The target is a DUF5076 domain-containing protein from Alphaproteobacteria.

Target sequence: MATFDALHVPPTALEHGGVEVLRAAIVEGGLHVSLRRAFDDPQAWGMLIADVARHAARIFAKETKLTEDEALERIRAMFDAEMDAPTDPGTTSAIS

Starting minibinder: HQEQYRVTRPFGTSEIRTSPDGKRVVFVATAGSEALGARFRSLFEKEIAAYRKKEPDIEYSIEIEVRPAQ

Folding the sequences together gives this model.
Amino acid sequence: MATFDALHVPPTALEHGGVEVLRAAIVEGGLHVSLRRAFDDPQAWGMLIADVARHAARIFAKETKLTEDEALERIRAMFDAEMDAPTDPGTTSAIS
Amino acid sequence: HQEQYRVTRPFGTSEIRTSPDGKRVVFVATAGSEALGARFRSLFEKEIAAYRKKEPDIEYSIEIEVRPAQ
Repeated sequence: MATFDALHVPPTALEHGGVEVLRAAIVEGGLHVSLRRAFDDPQAWGMLIADVARHAARIFAKETKLTEDEALERIRAMFDAEMDAPTDPGTTSAIS
Repeated sequence: HQEQYRVTRPFGTSEIRTSPDGKRVVFVATAGSEALGARFRSLFEKEIAAYRKKEPDIEYSIEIEVRPAQ
């Protein structure tokens, strides 16, 4: 039986409630995401994405030989390339 | 109260391997699609161009395996 190695729910969300806006998993080499529009203004997605990228870079610096700046540079290079010319449009399917 | 959406796409991983003597560097990726493989190769080629300016005596190579996602 396959096991889903899930992240912990943020404690603050457990204490106060909240809305989960994004859940992402790697399954058999594919990216599988559940998400909502979540916000009235898409600028909020920009803020969320940028913050996740910077903190991911910080985690790489804690756990690998990369510096935070090196990790962020590599994250940004792939992000910019995919934003300019996506390699795969992916699928987006509503669950109503 | 907001509608949920499912999104999927092929994904990939990469790493940089250096030989024990430091004279060979291999840029390695496993990609879930041919298009993503080409993306990795393009980014690796840009990185290699920059590294070669600083370390021209190192031998650089690229290894990409495409494994379609399920």

Every structure here, and every gain, loss or tie in binding, is computed rather than measured.

Problem 1. In predicted binding, are the binder replacements Glu3Tyr, Tyr5Ile, Arg39Asn and Gln70Arg an improvement or a regression over the starting design?

Solution. A large regression, with no reliable placement on the target. Originally, binder Tyr5 lies on the first strand against target Thr92 and Ala94, while Arg39 on the binder's helix forms a salt bridge with target Glu82. Losing either could matter. The starting design remains the parent, the best so far.

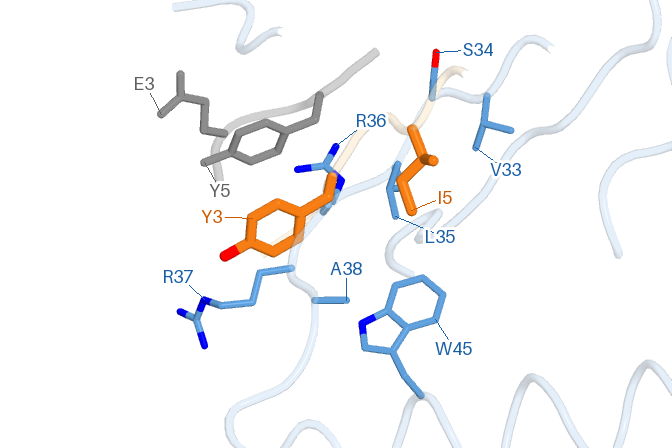
Tyr5Ile and Glu3Tyr are laid onto the parent's pose near target Leu35, Arg36 and Ala38, with old side chains gray, new ones orange and target residues blue. Only one of the repeated predictions is pictured each time, with dashes for its possible hydrogen bonds; only those that persist from model to model count as bonds in the text.

Problem 2. Is any binding penalty predicted from Gln2Ser, Tyr5Val, Arg6Trp and Leu43Lys?

Solution. Yes, a heavy one, and no dependable complex emerges. The parent's Leu43 rests against target Met78, so lysine may bring charge into a nonpolar contact, though the other replacements could be as responsible.

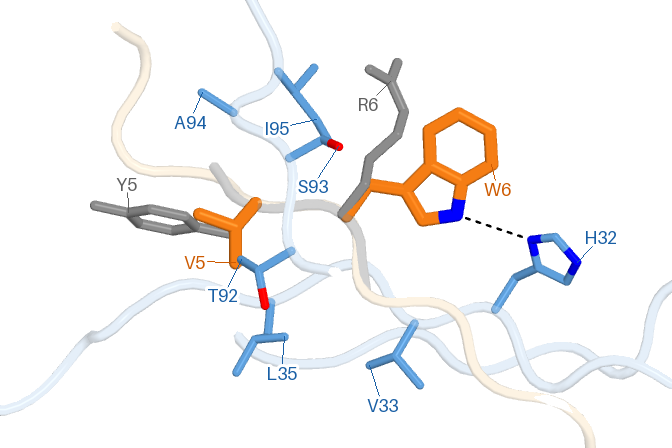
Tyr5Val and Arg6Trp appear with target Leu35, Thr92, Ala94 and Ile95.

Problem 3. Is predicted binding lost with Gln2Arg, Arg6Lys and Arg9Pro?

Solution. Yes, it declines sharply. Binder Lys6 keeps the old contacts, but Arg2 loses target Ala38. Binder Pro9 gives up the salt bridge to target Glu82 and the hydrogen bonds to target Thr87 and Leu31. Proline has no backbone NH to donate, so it probably disrupts strand pairing too.

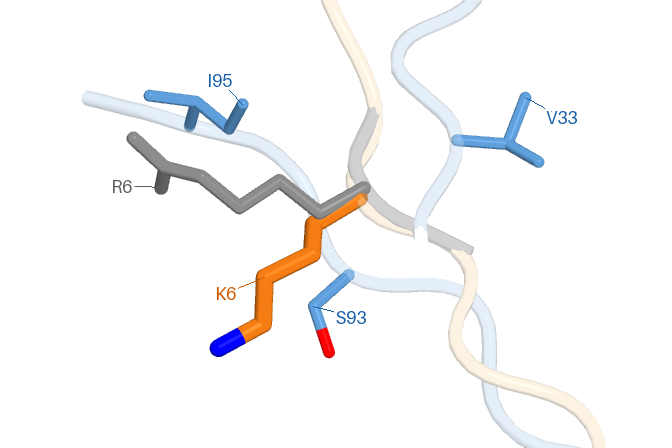
Arg6Lys is shown beside target Val33, Ser93 and Ile95.

Problem 4. Are Tyr5Thr, Pro10His, Ala35Ser and Leu36Gln expected to enhance or reduce affinity?

Solution. They are expected to reduce it greatly. In the parent, Tyr5 meets target Thr92 and Ala94, Pro10 meets target Asp88, and Ala35 meets target Thr87. All may be disturbed, but the new arrangement is too uncertain to tell.

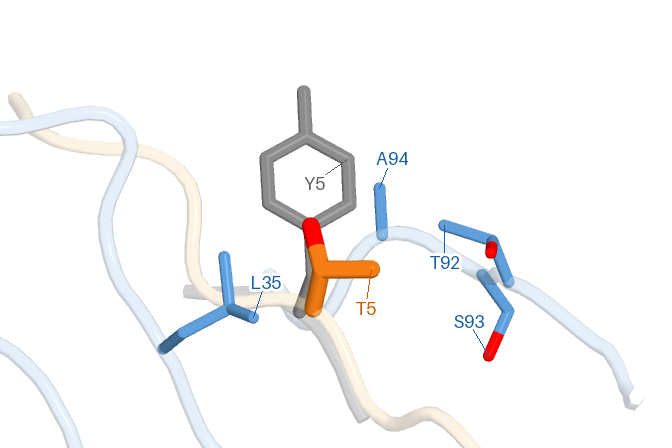
Tyr5Thr is drawn with target Leu35, Thr92 and Ala94.

Problem 5. After Tyr5Leu, Val7Ile, Thr8Ser and Pro10Gly, is this predicted to be a worse binder than the parent?

Solution. Yes, far worse. The strand keeps its backbone hydrogen bonds, although binder Gln2 loses its bonds to target Arg36 and Ala38. Glycine may loosen the loop beside target Asp88, but the contacts do not fully explain so large a drop.

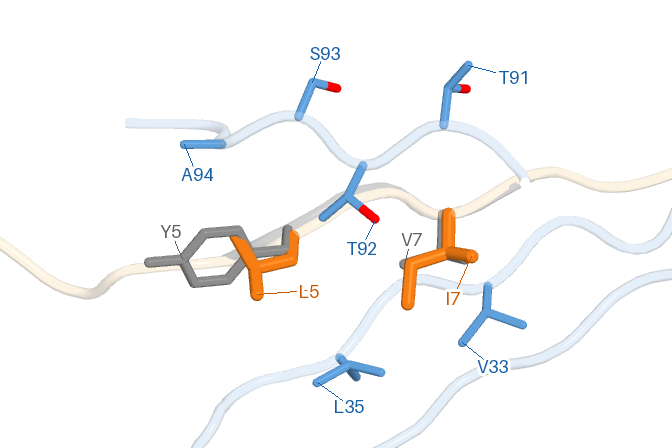
Tyr5Leu and Val7Ile appear among target Val33, Leu35, Thr92 and Ala94.

Problem 6. In modelled binding, is the design with Gln2Asn and Ile16Val an improvement or a regression?

Solution. Neither; it performs about on par, and the parent stays. Binder Asn2, a shorter amide, preserves the hydrogen bonds to target Arg36 and Ala38. Ile16, on the binder's second strand, only grazes target Arg74, so trimming it presumably costs little.

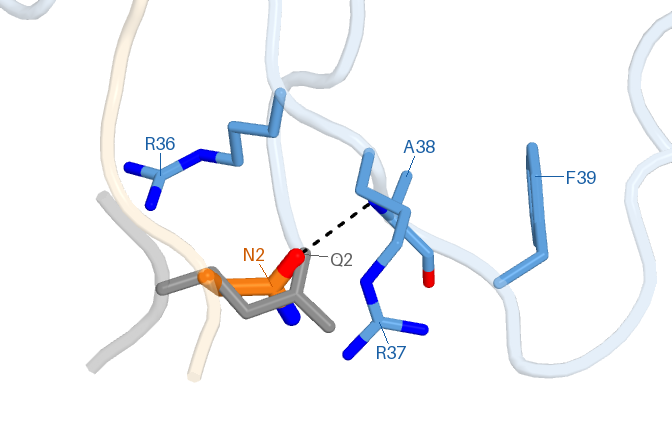
Gln2Asn is shown near target Arg36 and Ala38.

Problem 7. Is there any computed binding penalty from His1Gln and Val7Thr?

Solution. None; there is a bonus, and both replacements enter the new parent. Binder Thr7 keeps its backbone pairing with target Val33 and its contact with target Thr92, but leaves target Leu35. Binder Gln1 makes no lasting contact, and binder Thr8 loses a hydrogen bond to target Thr91. These contacts do not explain the gain.

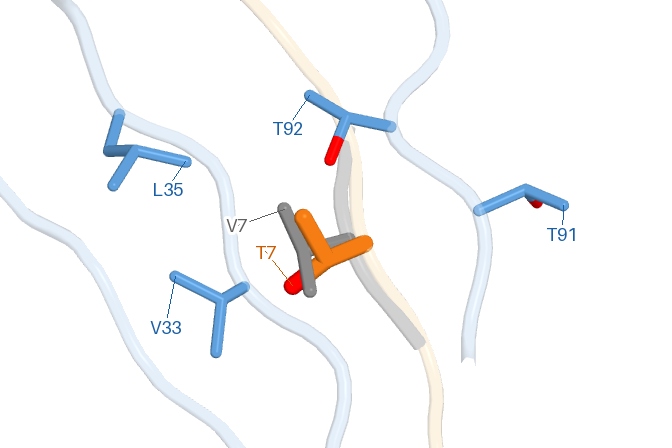
Val7Thr is drawn beside target Val33, Leu35 and Thr92.

Problem 8. Is modelled binding lost with Arg39Thr and Leu43Met?

Solution. Yes, it falls steeply. Binder Met43 keeps leucine's contacts with target Ala77 and Met78. Binder Thr39, however, reaches only target Met78, losing the salt bridge to target Glu82 and the hydrogen bonds to the backbone of target Ala81 and Ala85. A short, neutral side chain at 39 is the likelier cause.

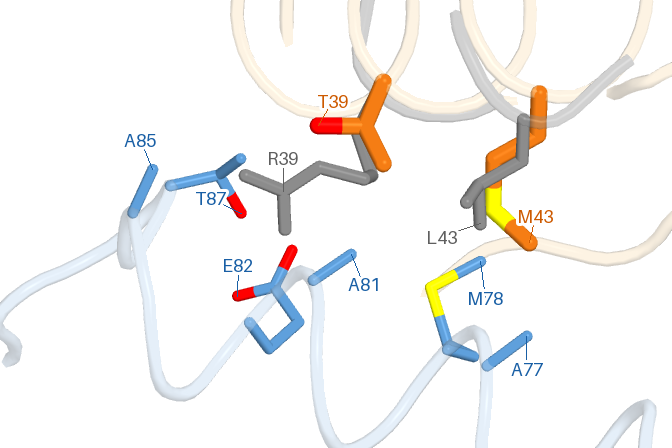
Arg39Thr and Leu43Met appear with target Met78, Ala81, Glu82 and Ala85.

Problem 9. Are Tyr5Asn, Thr7Val, Ala35Thr and Arg39Met expected to be affinity-enhancing or affinity-reducing?

Solution. They are expected to be strongly reducing. Binder Met39 still lies along target Met78, Ala81 and Thr87, but cannot reproduce arginine's polar bonds, which hints that length is not enough. Binder Asn5 also loses contact with target Ser93 and Ala94.

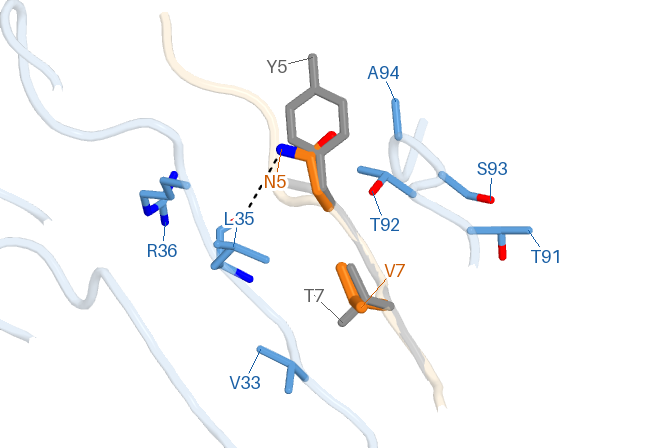
Tyr5Asn and Thr7Val are shown with target Val33, Leu35, Thr92 and Ala94.

Problem 10. Is the design predicted to bind worse than the parent after Gln2Asp, Thr7Ile and Thr8Ser?

Solution. Yes, it is predicted to bind worse. Binder Asp2 keeps its hydrogen bonds, and binder Ser8 still touches target His32. The clearest change is at binder position 7, where isoleucine trades target Thr92 for Leu35, though its effect is not isolated.

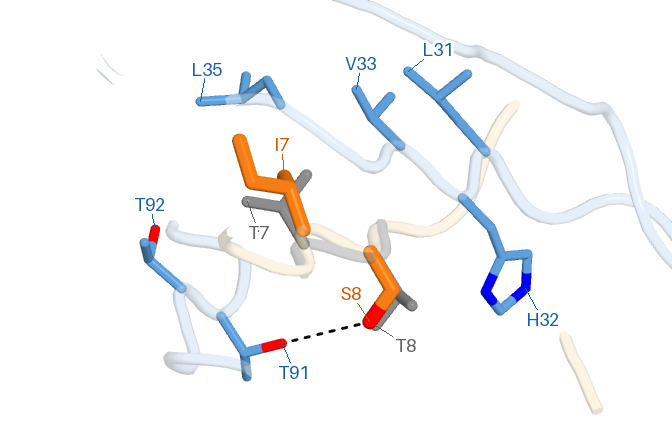
Thr7Ile and Thr8Ser appear beside target His32, Leu35 and Thr92.

Problem 11. For predicted binding, do Gln2Trp and Phe11Thr make an improvement or a regression?

Solution. A regression. In the binder's loop, Phe11 nestles against target Ile26, Gly30 and Leu31; the smaller threonine loses Leu31 and probably covers this nonpolar patch less well. Binder Trp2 reaches target Val19 but gives up the hydrogen bond to target Ala38.

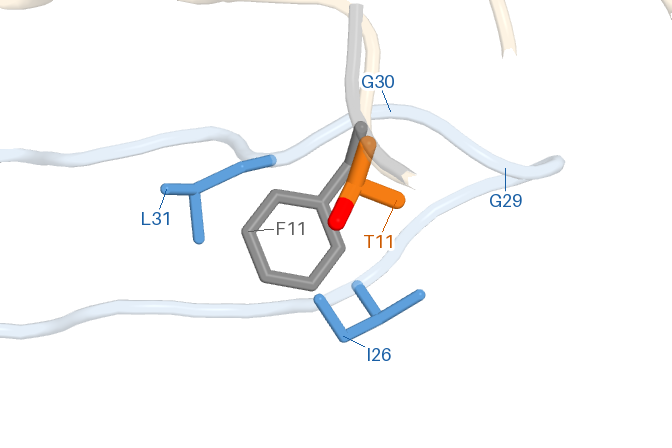
Phe11Thr is drawn with target Ile26, Gly29, Gly30 and Leu31.

Problem 12. Is any binding penalty expected from Thr8Trp, Arg9His, Arg39Phe and Leu43Val?

Solution. Yes, a large one. Both of the binder's salt bridges to target Glu82 disappear, and binder Val43 falls short of target Ala77 and Met78. New hydrogen bonds from binder Trp8 to target His32 and Thr91 apparently cannot compensate.

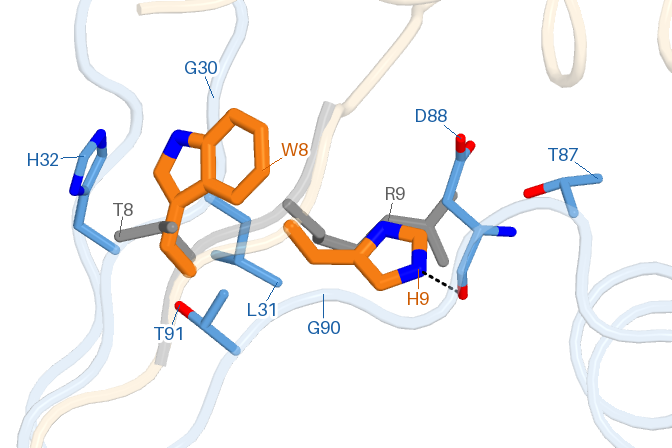
Arg9His and Thr8Trp appear among target Leu31, His32, Asp88 and Thr91.

Problem 13. Is computed binding lost with Thr7Ile and Tyr51Leu?

Solution. Yes, it declines. Binder Ile7 again exchanges target Thr92 for Leu35, and binder Tyr5 slips off target Ser93. The repetition suggests that isoleucine fits poorly here. Binder position 51 has no stable contact with the target, but its replacement could affect the fold.

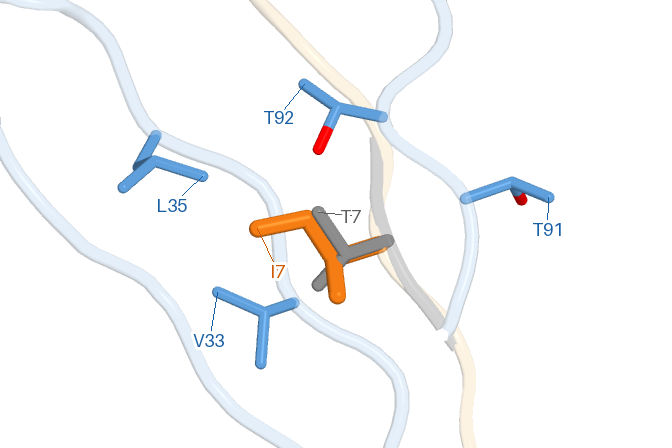
Thr7Ile is shown near target Val33, Leu35 and Thr92.

Problem 14. Should Arg9Tyr and Phe40Ile be expected to raise or lower affinity?

Solution. They are expected to lower it greatly. Binder Tyr9 keeps the backbone pairing with target Leu31, but offers target Glu82 a neutral hydrogen bond in place of a salt bridge. Binder Ile40 only brushes target Met78, which phenylalanine sits against. Lost charge and lost bulk are both plausible causes.

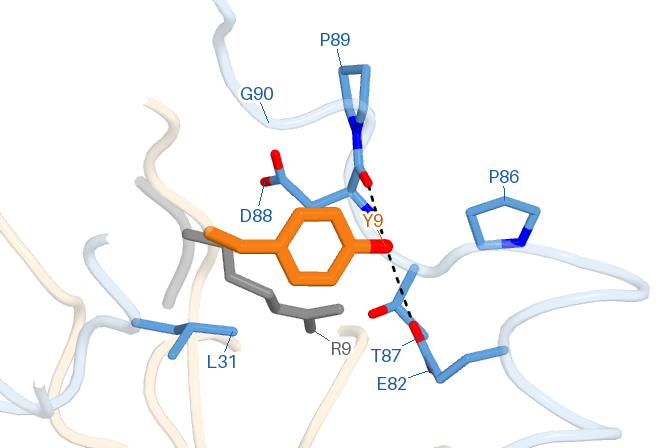
Arg9Tyr is drawn with target Leu31, Glu82, Asp88 and Pro89.

Problem 15. After Gln2Asp, Glu34Pro and Arg39Lys, is this predicted to be a worse binder than the parent?

Solution. No, it is predicted to bind better, and all three replacements carry forward. Binder Lys39, still long and positive, preserves arginine's contacts, while binder Asp2 adds a salt bridge to target Arg36. Pro34 has no persistent target contact but may steady the start of the binder's helix. Nearby, target Asp88 gains a hydrogen bond from binder Ser33 and a salt bridge from binder Arg9. The credit cannot be divided.

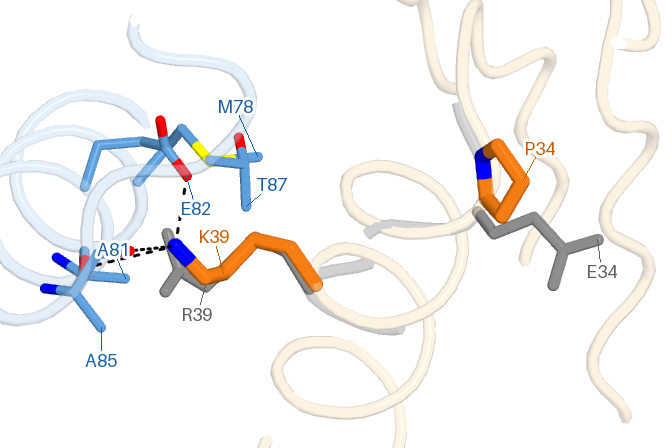
Arg39Lys and Glu34Pro appear with target Met78, Glu82 and Thr87.

Problem 16. In predicted binding, is the design with Gln1Arg, Arg9Leu, Pro10Ala and Leu36Ala an improvement or a regression over the new parent?

Solution. A large regression, leaving no trustworthy model of the complex. The parent's Arg9 bridges target Glu82 and Asp88. Leucine can pair with neither acid, which makes it the leading suspect.

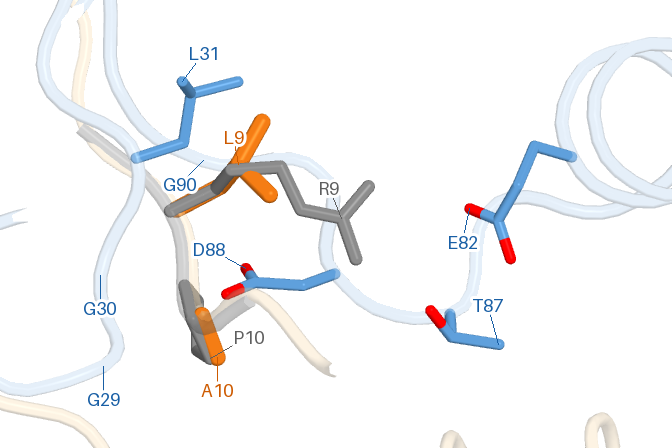
Arg9Leu and Pro10Ala are shown beside target Leu31, Glu82 and Asp88.

Problem 17. Do Gln1Val, Tyr5Leu and Thr8Ser carry any modelled binding penalty?

Solution. Yes, a penalty. Binder Leu5 keeps the backbone bond to target Leu35 but loses target Ser93, perhaps because it covers less surface than the ring. Binder Ser8 still meets target His32, while binder Gln4 parts from target Arg36.

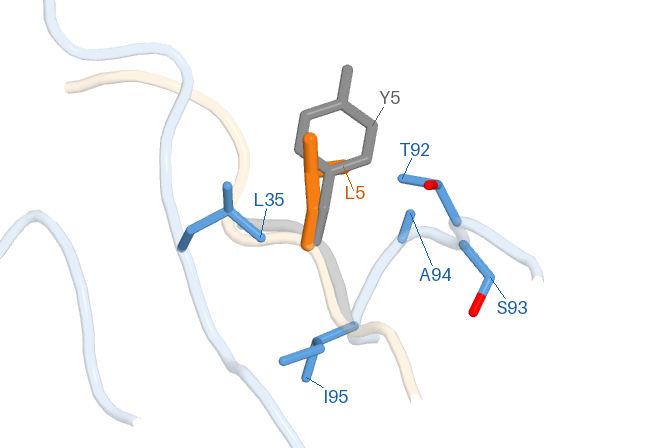
Tyr5Leu is drawn near target Leu35, Thr92, Ser93 and Ala94.

Problem 18. Is predicted binding lost with Tyr5Met, Phe11Leu, Ala35Ser and Glu47Arg?

Solution. Yes, by a wide margin. Binder Met5 and Leu11 keep the partners of the rings they replace, and binder Ser35 adds a hydrogen bond to target Asp88. On the binder's helix, Arg47 turns a salt bridge with target Arg74 into a close meeting of positive charges, so repulsion probably contributes.

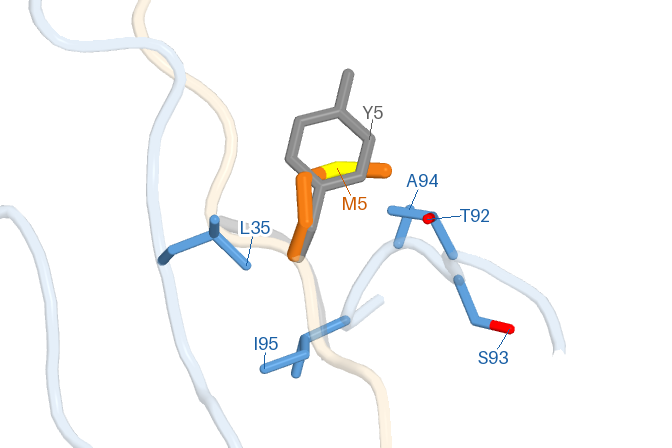
Tyr5Met appears with target Leu35, Thr92, Ser93 and Ala94.

Problem 19. Are Thr7Tyr, Val26Thr, Phe40Trp and Ala69Asn expected to enhance or reduce affinity?

Solution. They are expected to enhance it, and all four are kept. Binder Tyr7 leaves target Thr92 to lie against target Val33 and Leu35, and binder Trp40 maintains the contact with target Met78. Binder Asn69 gains a hydrogen bond to the backbone of target Gly29, as binder Phe11 loses its own. Binder Thr26 makes no regular contact. Broad rings may suit these nonpolar surfaces, but no replacement is tested alone.

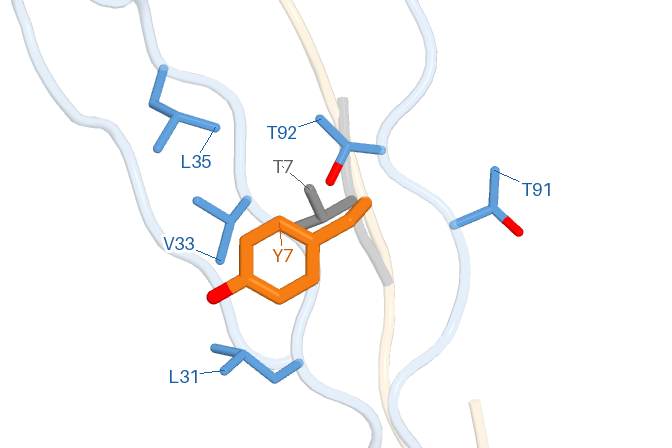
Thr7Tyr is shown among target Val33, Leu35 and Thr92.

This last design is the best overall, with a confidently modelled interface and far better predicted binding than the start. It carries His1Gln, Gln2Asp, Val7Tyr, Val26Thr, Glu34Pro, Arg39Lys, Phe40Trp and Ala69Asn.

Final sequence: QDEQYRYTRPFGTSEIRTSPDGKRVTFVATAGSPALGAKWRSLFEKEIAAYRKKEPDIEYSIEIEVRPNQ

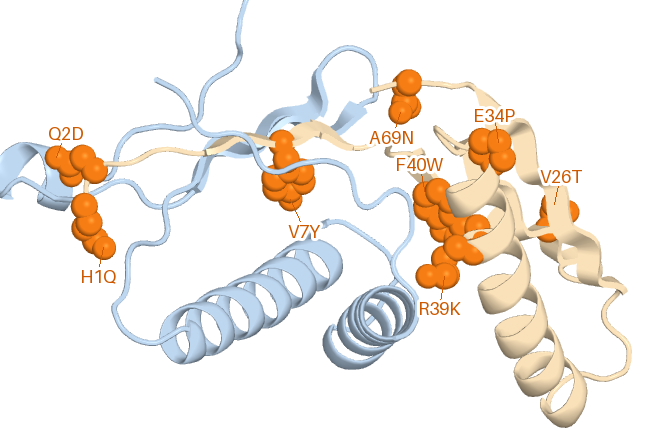
The whole final complex shows the target in pale blue and the binder in pale orange, with side chains that differ from the start as orange spheres.

The predictions favor a binder whose first strand, positions 5 to 9, pairs its backbone with target Leu31, Val33 and Leu35 on one side and target Ser93 on the other. Since replacements always come in groups, the side-chain preferences are inferences. Tyrosine is favored at binder position 5, where every alternative belongs to a losing design. Binder position 7 accepts threonine or tyrosine, and phenylalanine at 11 covers target Ile26 and Leu31. On the binder's helix, an aromatic ring at 40 and leucine at 43 suit target Met78.

They also favor matched charges: binder Arg9 for target Glu82 and Asp88, lysine or arginine at binder position 39 for target Glu82, binder Glu47 for target Arg74, and possibly binder Asp2 for target Arg36. In the binder, they argue against removing the positive charge at 9 or 39, reversing the charge at 47, giving up the rings at 5, 11 or 40, placing isoleucine at 7, or putting proline in the pairing strand.